A phenylalanine on a helix is the landmark of this site on the target, a DUF3368 domain-containing protein from Gammaproteobacteria. The binder is a nanobody, and residues are numbered sequentially along each chain, not by an antibody scheme. Every structure and outcome here is a computed prediction, not a laboratory measurement.

Target: MIVIADSSALVAIATYQGLDWLEHLFGRVLVPTAVYNEVCTQGKSQASQLKAYLEGRVRTVNLSAFGLQKTAGLGAGELEAIALYKLENAQLLLIDDQKAKKSAFANGLETLGSVGLLLLAKEEGLIQEVRSRLMLLEQSDIYLSSKLIEQILQAANE

Starting nanobody: QVQLVESGGALVQPGGSLRLSCAASGFTSFLSVMRWYRQAPGKEREWVAGIDYFDGFTKYEDSVKGRFTISRDDARNTVYLQMNSLKPEDTAVYYCAKGEIRRVRTGDEYWGQGTQVTVSS

Predicted starting complex, target first:
């Protein structure tokens, strides 16, 4: 399986210490150049961990070849992630931004958020509790709505 | 033991309306997308519409956009397909499907038995 990852999802996954799961859960993870540049910028909270993780996983994509240049409200990383998904014939996009998820869904892409990945990790036996990983996110500067937290904990039966 | 049961298929005249239902039971997955597909005689099964579980985003195949509406009732664990301005080319067996994300694959895993829609004068 080929999975494309967007910036905010990768940072969240690194924050709750889930990067090790991605190869086990999906096998191959790729990112576009714009995502790499965004998450590996000096001073970013997870830059060192992500730079090591992303070695050999970065791909260049030409947005004009995919007709995506005028998608309103999406950043360069999100546009490149959608284009790379199509180029690699990927099976899943890891992405958290609601506007980008809506756009990806409208374009027929399969998506999963970083918090939804916790449910999958628990289902696969990689973790015993989703709650402990959510606490790592809450202790960071990553925003989680109370609705999403309740939804995930209820789905995890916690 | 996920089960999907479609209902509401009928014979209707061109320009008519019909509402299909897909009742779901035995859900064990946290992550799902519900989709409608159709298969006309002698043709491959084609995707019609989808609705995302968490966000409720909808998407439609171009030939049904503006005529068909997918919706859900979480209290009844049911997904609907409201079909308006029906055309003879909408004649098919309609299937609902539930997709799950698994370790080595994504896409639709559970299927209903289908319900026949016939549009003719």
């Amino acid at each position: 399986m080929i999975v494309i990852a967007d910036s905010s999802a990768l940072v969240a996954i690194a924050t709750y210490q889930g990067l090790d799961w991605l190869e086990h859960l999906f096998g191959r993870v790729l990112v576009p150049t714009a995502v790499y540049n965004e998450v590996c910028t000096q001073g970013k909270s997870q830059a060192s961990q992500l730079k090591a993780y992303l070695e050999g996983r970065v791909r260049t994509v030409n947005l004009s070849a995919f007709g995506l240049q005028k998608t309103a409200g999406l950043g360069a990383g999100e546009l490149e992630a959608i284009a790379l998904y199509k180029l690699e014939n990927a099976q899943l996009l890891l992405i958290d931004d609601q506007k980008a998820k809506k756009s990806a869904f409208a374009n027929g892409l399969e998506t999963l958020g970083s918090v939804g990945l916790l449910l999958l990790a628990k289902e696969e036996g990689l973790i015993q509790e989703v709650r402990s990983r959510l606490m790592l996110l809450e202790q960071s500067d990553i925003y989680l709505s109370s609705k999403l937290i309740e939804q995930i904990l209820q789905a995890a039966n916690e | 033991q996920v089960q999907l049961v479609e209902s509401g298929g009928a014979l209707v005249q061109p320009g008519g309306s019909l509402r299909l239902s897909c009742a779901a039971s035995g859900f064990t997955s946290f992550l799902s997308v519900m989709r409608w597909y159709r298969q006309a005689p002698g043709k491959e099964r084609e995707w019609v519409a989808g609705i995302d579980y968490f966000d409720g985003f909808t998407k439609y195949e171009d030939s049904v956009k503006g005529r068909f509406t997918i919706s859900r009732d979480d209290a009844r664990n049911t997904v609907y397909l409201q079909m308006n301005s029906l055309k003879p080319e909408d004649t098919a067996v309609y299937y609902c499907a539930k997709g799950e994300i698994r370790r080595v694959r994504t896409g639709d895993e559970y299927w209903g038995q289908g319900t026949q829609v016939t549009v003719s004068s």

That landmark is the target's Phe105. Each candidate makes replacements in the binder and is compared with the best design so far, initially the starting nanobody.

## Candidate 1

Problem: Gly50 in CDR2 only grazes the target's Phe105. Does methionine in place of Gly50 cost any binding?

Solution: Yes, predicted binding falls. The binder has no reliable modelled placement, perhaps because there is little room for a side chain here.

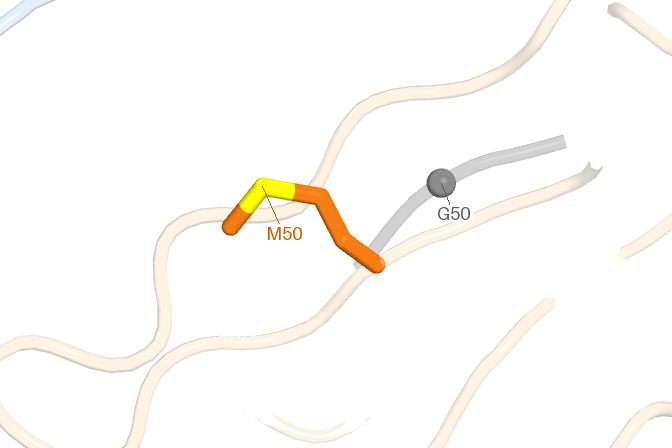
Methionine in place of Gly50, with the old residue gray and the new orange; target residues, blue in close-ups, are too distant to appear. Here and below, any dashes link polar atoms that lie close in one sampled model; a bond that most other predictions lack is treated as absent in the text.

## Candidate 2

Problem: Asp52 in CDR2 rests against the target's Phe105. Should leucine in place of Asp52 keep, gain or lose binding?

Solution: It is likely to lose binding. No dependable pose emerges. Leucine generally suits an aromatic neighbour, but may be too bulky here.

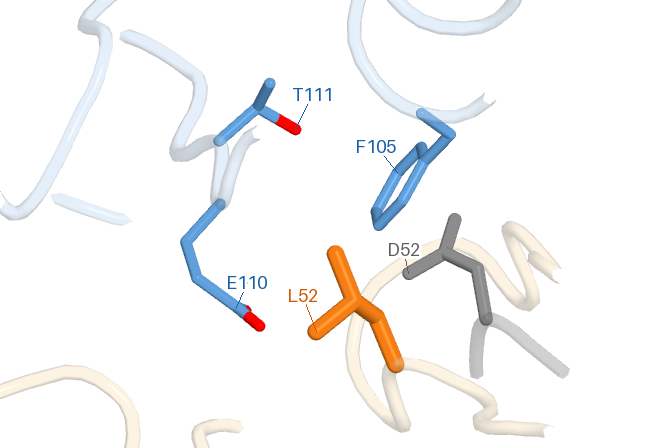
Leucine in place of Asp52, with target Phe105, Glu110 and Thr111.

## Candidate 3

Problem: Phe54 in CDR2 lies against the target's Leu119 and Gln151. Asparagine in place of Phe54: gain, loss or wash?

Solution: A predicted loss, with the pose uncertain. A small polar amide probably cannot cover the greasy surface that the ring does.

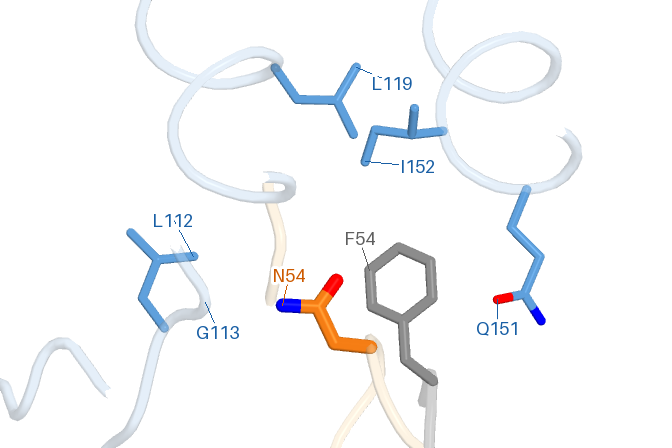
Asparagine in place of Phe54, with target Leu112, Leu119, Gln151 and Ile152.

## Candidate 4

Problem: In CDR2, Phe54 meets the target's Leu119 and Gln151, and Phe57 its Lys101 and Lys102. Explain what leucine in place of Phe54 with threonine in place of Phe57 does to binding.

Solution: The pair impairs predicted binding and leaves no trustworthy pose. Removing two rings plausibly thins the packing, but this candidate cannot divide the blame.

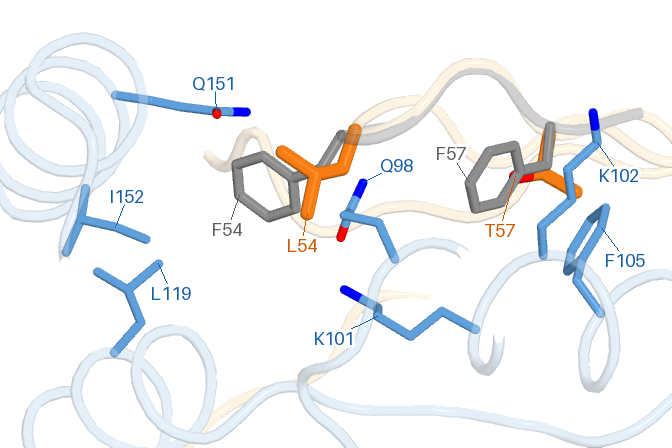
Leucine 54 and threonine 57 overlaid on the earlier pose, with target Lys101, Lys102, Leu119 and Gln151.

## Candidate 5

Problem: Does threonine in place of Phe57 alone, against the target's Lys101 and Lys102, cost anything?

Solution: Yes, binding is predicted to drop, and the pose is unresolved. This replacement is harmful by itself, probably because threonine cannot span the lysines' hydrocarbon stems as a ring can.

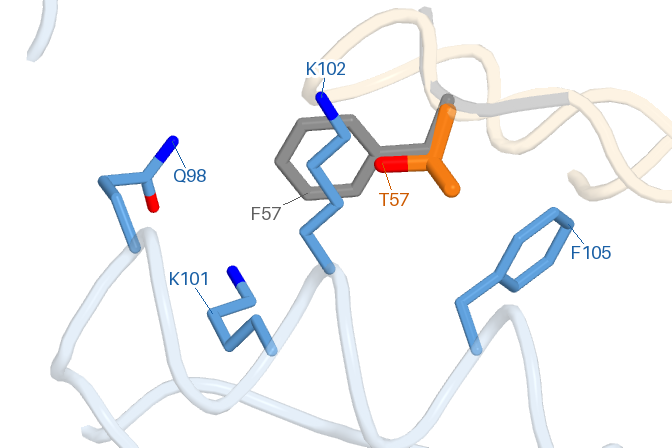
Threonine in place of Phe57 on the earlier pose, with target Gln98, Lys101, Lys102 and Phe105.

## Candidate 6

Problem: Gly50 scarcely reaches the target's Phe105. Is isoleucine in place of Gly50 expected to keep, gain or lose binding?

Solution: It is expected to lose binding, with no clear placement. Both methionine and isoleucine fare worse than glycine, which suggests crowding.

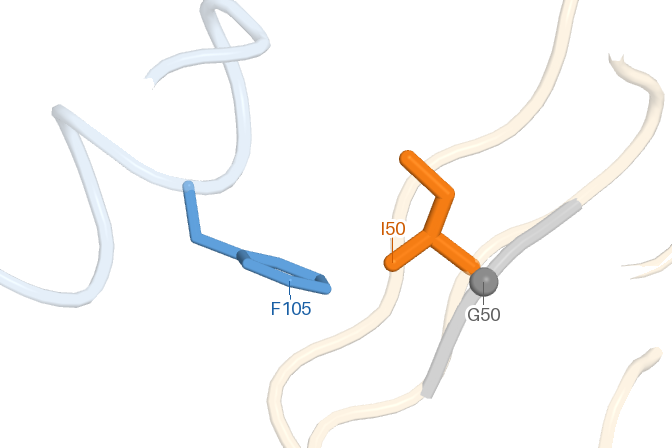
Isoleucine in place of Gly50 on the earlier pose, with target Phe105.

## Candidate 7

Problem: Phe30 in CDR1 touches the target's Ala155. A quick check on isoleucine in place of Phe30: gain, loss or wash?

Solution: A predicted gain, and Ile30 is carried forward. It meets the target's Leu119 as well as Ala155, while the binder's Phe54 adds contact with target Leu148 and a backbone hydrogen bond to target Gln151. The more compact side chain may let both loops settle against these helices.

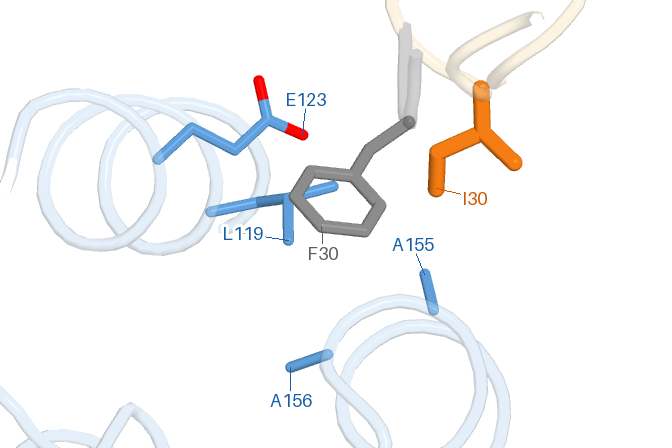
Isoleucine in place of Phe30, with target Leu119, Glu123, Ala155 and Ala156.

## Candidate 8

Problem: Thr58 in CDR2 just brushes the target's Phe105. What does valine in place of Thr58 do to binding?

Solution: It leaves predicted binding about unchanged and is not kept. Valine is similar in shape and equally peripheral, so the hydroxyl seems unimportant. Elsewhere, the binder's Arg103 stops packing against target His24 and Leu25.

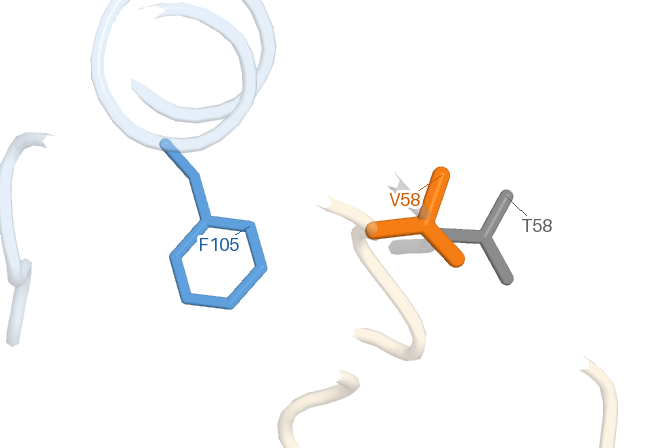
Valine in place of Thr58, with target Phe105.

## Candidate 9

Problem: In CDR1, Ser29 skims the target's Glu123, and Leu31 nestles against its Gly116, Leu119 and Leu120. Is there a cost to lysine in place of Ser29 with glutamine in place of Leu31?

Solution: Yes, a large predicted loss, without a reliable pose. Polar glutamine probably suits the hydrophobic patch poorly, though the long lysine could also be responsible.

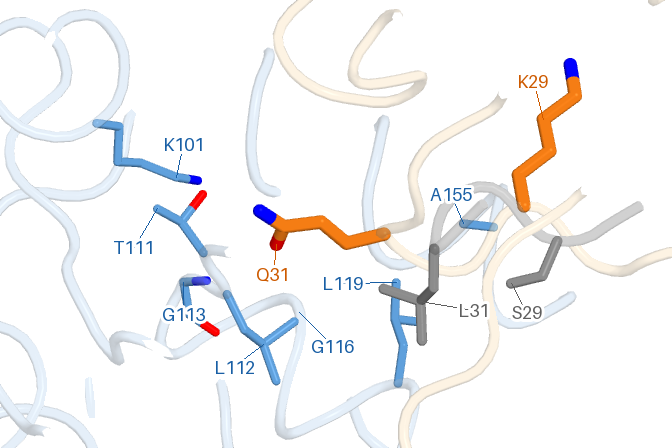
Lysine 29 and glutamine 31, with target Leu112, Gly116, Leu119 and Ala155.

## Candidate 10

Problem: Phe57 now lies across the target's Lys101, Lys102 and Phe105. Will glutamate in place of Phe57 keep, gain or lose binding?

Solution: It is predicted to lose heavily, and no convincing pose forms. An acid beside lysines looks attractive, but this result and the threonine one suggest that broad nonpolar contact matters more.

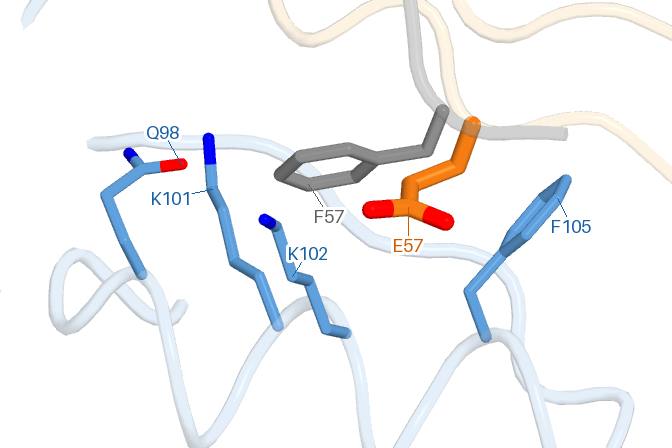
Glutamate in place of Phe57, with target Gln98, Lys101, Lys102 and Phe105.

## Candidate 11

Problem: Asp52 touches the target's Phe105. Phe54 meets target Gly116, Leu148 and Ile152, and its backbone bonds to target Gln151. Serine in place of Asp52 with leucine in place of Phe54: gain, loss or wash?

Solution: A computed loss. Ser52 still touches Phe105, but Leu54 retains only Ile152. The binder's Arg102 gains target Leu120, while its Arg103 loses packing with target His24 and Leu25. The missing ring is a plausible cause, though neither replacement is tested alone.

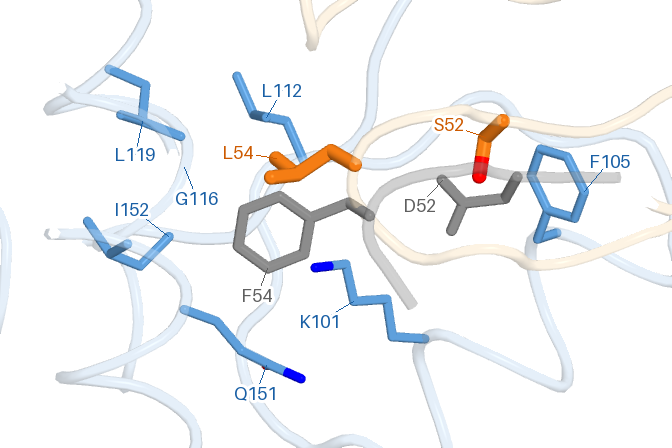
Serine 52 and leucine 54, with target Phe105, Gly116, Gln151 and Ile152.

## Candidate 12

Problem: Asp55 in CDR2 hydrogen-bonds to the target's Gln98 and forms a salt bridge with its Lys101, against which it also rests. Explain what tyrosine in place of Asp55 does.

Solution: It greatly impairs predicted binding. Tyrosine touches both residues but makes neither polar interaction, the likely reason. A new contact between binder Leu31 and target Leu112 does not compensate.

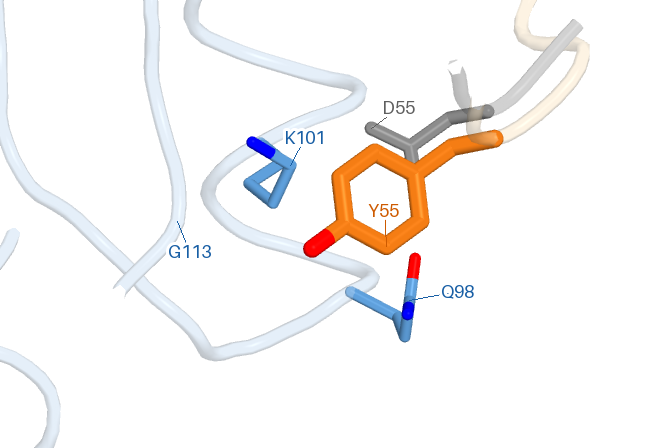
Tyrosine in place of Asp55, with target Gln98, Lys101 and Gly113.

## Candidate 13

Problem: Arg103 in CDR3 lies against the target's His24, Leu25 and Glu124, hydrogen-bonding to the histidine's backbone and side chain. Does serine in place of Arg103 cost anything?

Solution: No, predicted binding improves, making this the best design so far. Serine gives up His24, keeps the other two neighbours and hydrogen-bonds to Glu124. A short side chain may be easier to hold still than a flexible arginine.

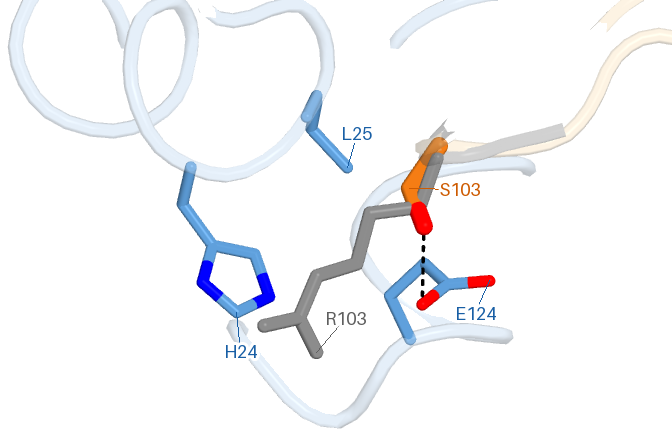
Serine in place of Arg103, with target His24, Leu25 and Glu124.

## Candidate 14

Problem: Tyr53 in CDR2 has no consistent target contact, while Ser103 touches the target's Leu25 and bonds to its Glu124. Should leucine in place of Tyr53 with arginine in place of Ser103 keep, gain or lose binding?

Solution: It is expected to gain binding, and both are carried forward, although neither steadily touches the target. Binder Ser29 now hydrogen-bonds to target Glu123, Phe54 trades packing with target Gly116 for Gln151, and Phe57 reaches target Gln98. Binder Ile101 leaves target Leu92, and binder Thr106 loses its bond to the backbone of target Gln91.

With arginine restored, only Leu53 distinguishes this design from the lower-ranked candidate 7. Leucine therefore appears helpful, perhaps by adjusting the loops.

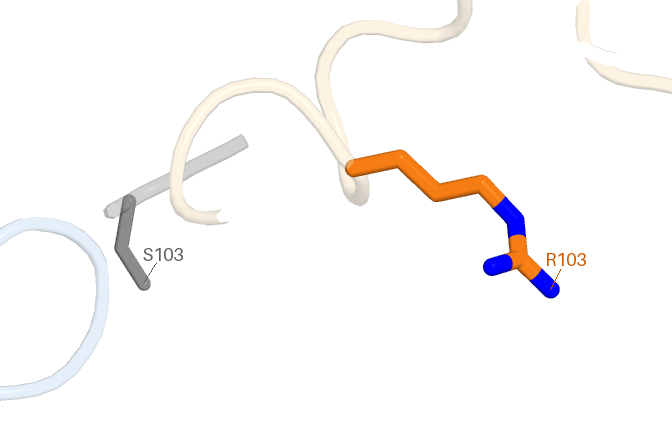
Arginine in place of Ser103, with the old binder laid onto the new pose and no target residue near enough to draw.

## Candidate 15

Problem: Ser29 now hydrogen-bonds to the target's Glu123. Tyrosine in place of Ser29: gain, loss or wash?

Solution: A large predicted loss. Tyrosine finds no lasting partner, and binder Thr28 bonds to Glu123 instead. Among other shifts, binder Phe54, Val104 and Arg105 lose packing with target Gln151, Gln91 and Met1, respectively. The ring probably cannot put its hydroxyl where serine does.

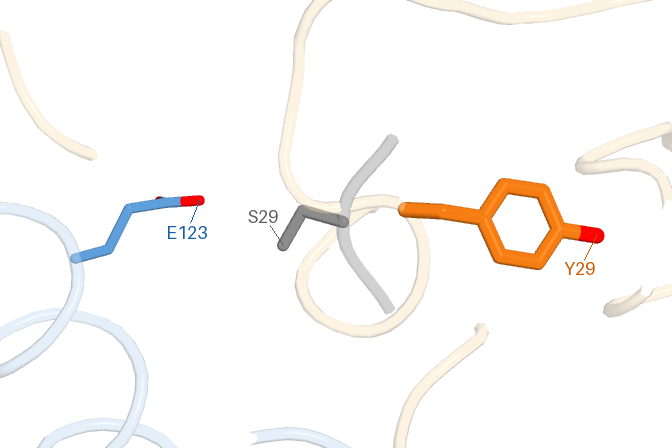
Tyrosine in place of Ser29, with target Glu123.

## Candidate 16

Problem: Val33 in CDR1 and Lys59 in CDR2 both touch the target's Phe105. Lys59 also meets target Ala106 and bonds to its backbone. What does leucine in place of Val33 with methionine in place of Lys59 do?

Solution: The pair severely impairs predicted binding, and the pose shifts. Leu33 touches target Phe105 and Glu110, bonding to the latter through its own backbone, while Met59 meets target Lys102 and Phe105. Despite some new contacts, binder Arg35 loses its salt bridge to Glu110, Ser29 its bond to target Glu123, and Asp52 its contact with Phe105. Added bulk at 33, the lost hydrogen bond at 59, or both may be responsible.

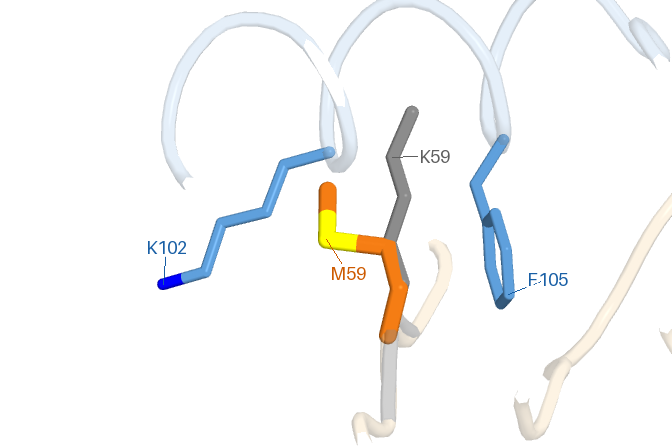
Methionine in place of Lys59, with the old binder laid onto the new pose beside target Lys102 and Phe105.

## Candidate 17

Problem: Ser29 bonds to the target's acidic Glu123. Does arginine in place of Ser29 cost any binding?

Solution: Yes, predicted binding falls sharply. Arginine forms no salt bridge or other stable contact. Binder Phe54 and Ile101 regain target Gly116 and Leu92, but binder Val104 leaves target Met1 and Gln91, and Asp55 loses packing with target Lys101. As with tyrosine, size seems to be the obstacle.

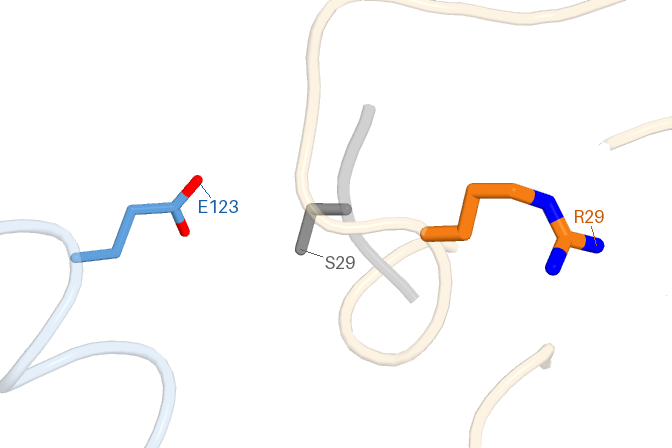
Arginine in place of Ser29, with target Glu123.

## What the target wants

The best design overall is candidate 14: QVQLVESGGALVQPGGSLRLSCAASGFTSILSVMRWYRQAPGKEREWVAGIDLFDGFTKYEDSVKGRFTISRDDARNTVYLQMNSLKPEDTAVYYCAKGEIRRVRTGDEYWGQGTQVTVSS

It differs from the start by Ile30 and Leu53, is predicted to bind far better, and has a confidently modelled interface.

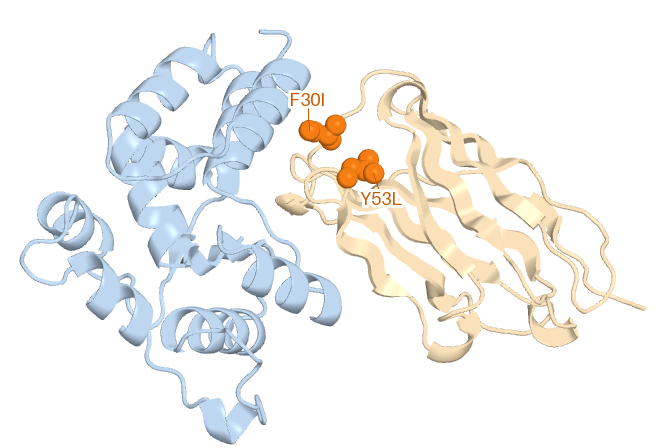
The final complex, with the target pale blue, the binder pale orange and side chains that differ from the start as orange spheres.

The predictions favor a hydrophobic core supplied by CDR1 and CDR2. The binder's aliphatic Ile30 and Leu31 cover the patch around target Leu119, its Phe54 ring meets target Leu148 and Ile152, and its Phe57 ring spans target Lys101, Lys102 and Phe105. Binder Val33, Asp52 and Lys59 also surround Phe105.

Around that core, they favor well-placed polar partners: binder Ser29 for target Glu123, Asp55 for target Gln98 and Lys101, and Lys59 for the backbone of target Ala106. Binder Arg35 pairs with target Glu110, though it is never varied. Leucine is preferred to tyrosine at 53, apparently indirectly, and position 58 accepts valine.

The predictions argue against bulk at binder positions 29 and 50, leucine at 52, smaller polar residues at 54 and 57, and giving up the acid at 55. A nearby opposite charge on the target is not reason enough to replace a side chain that already fits.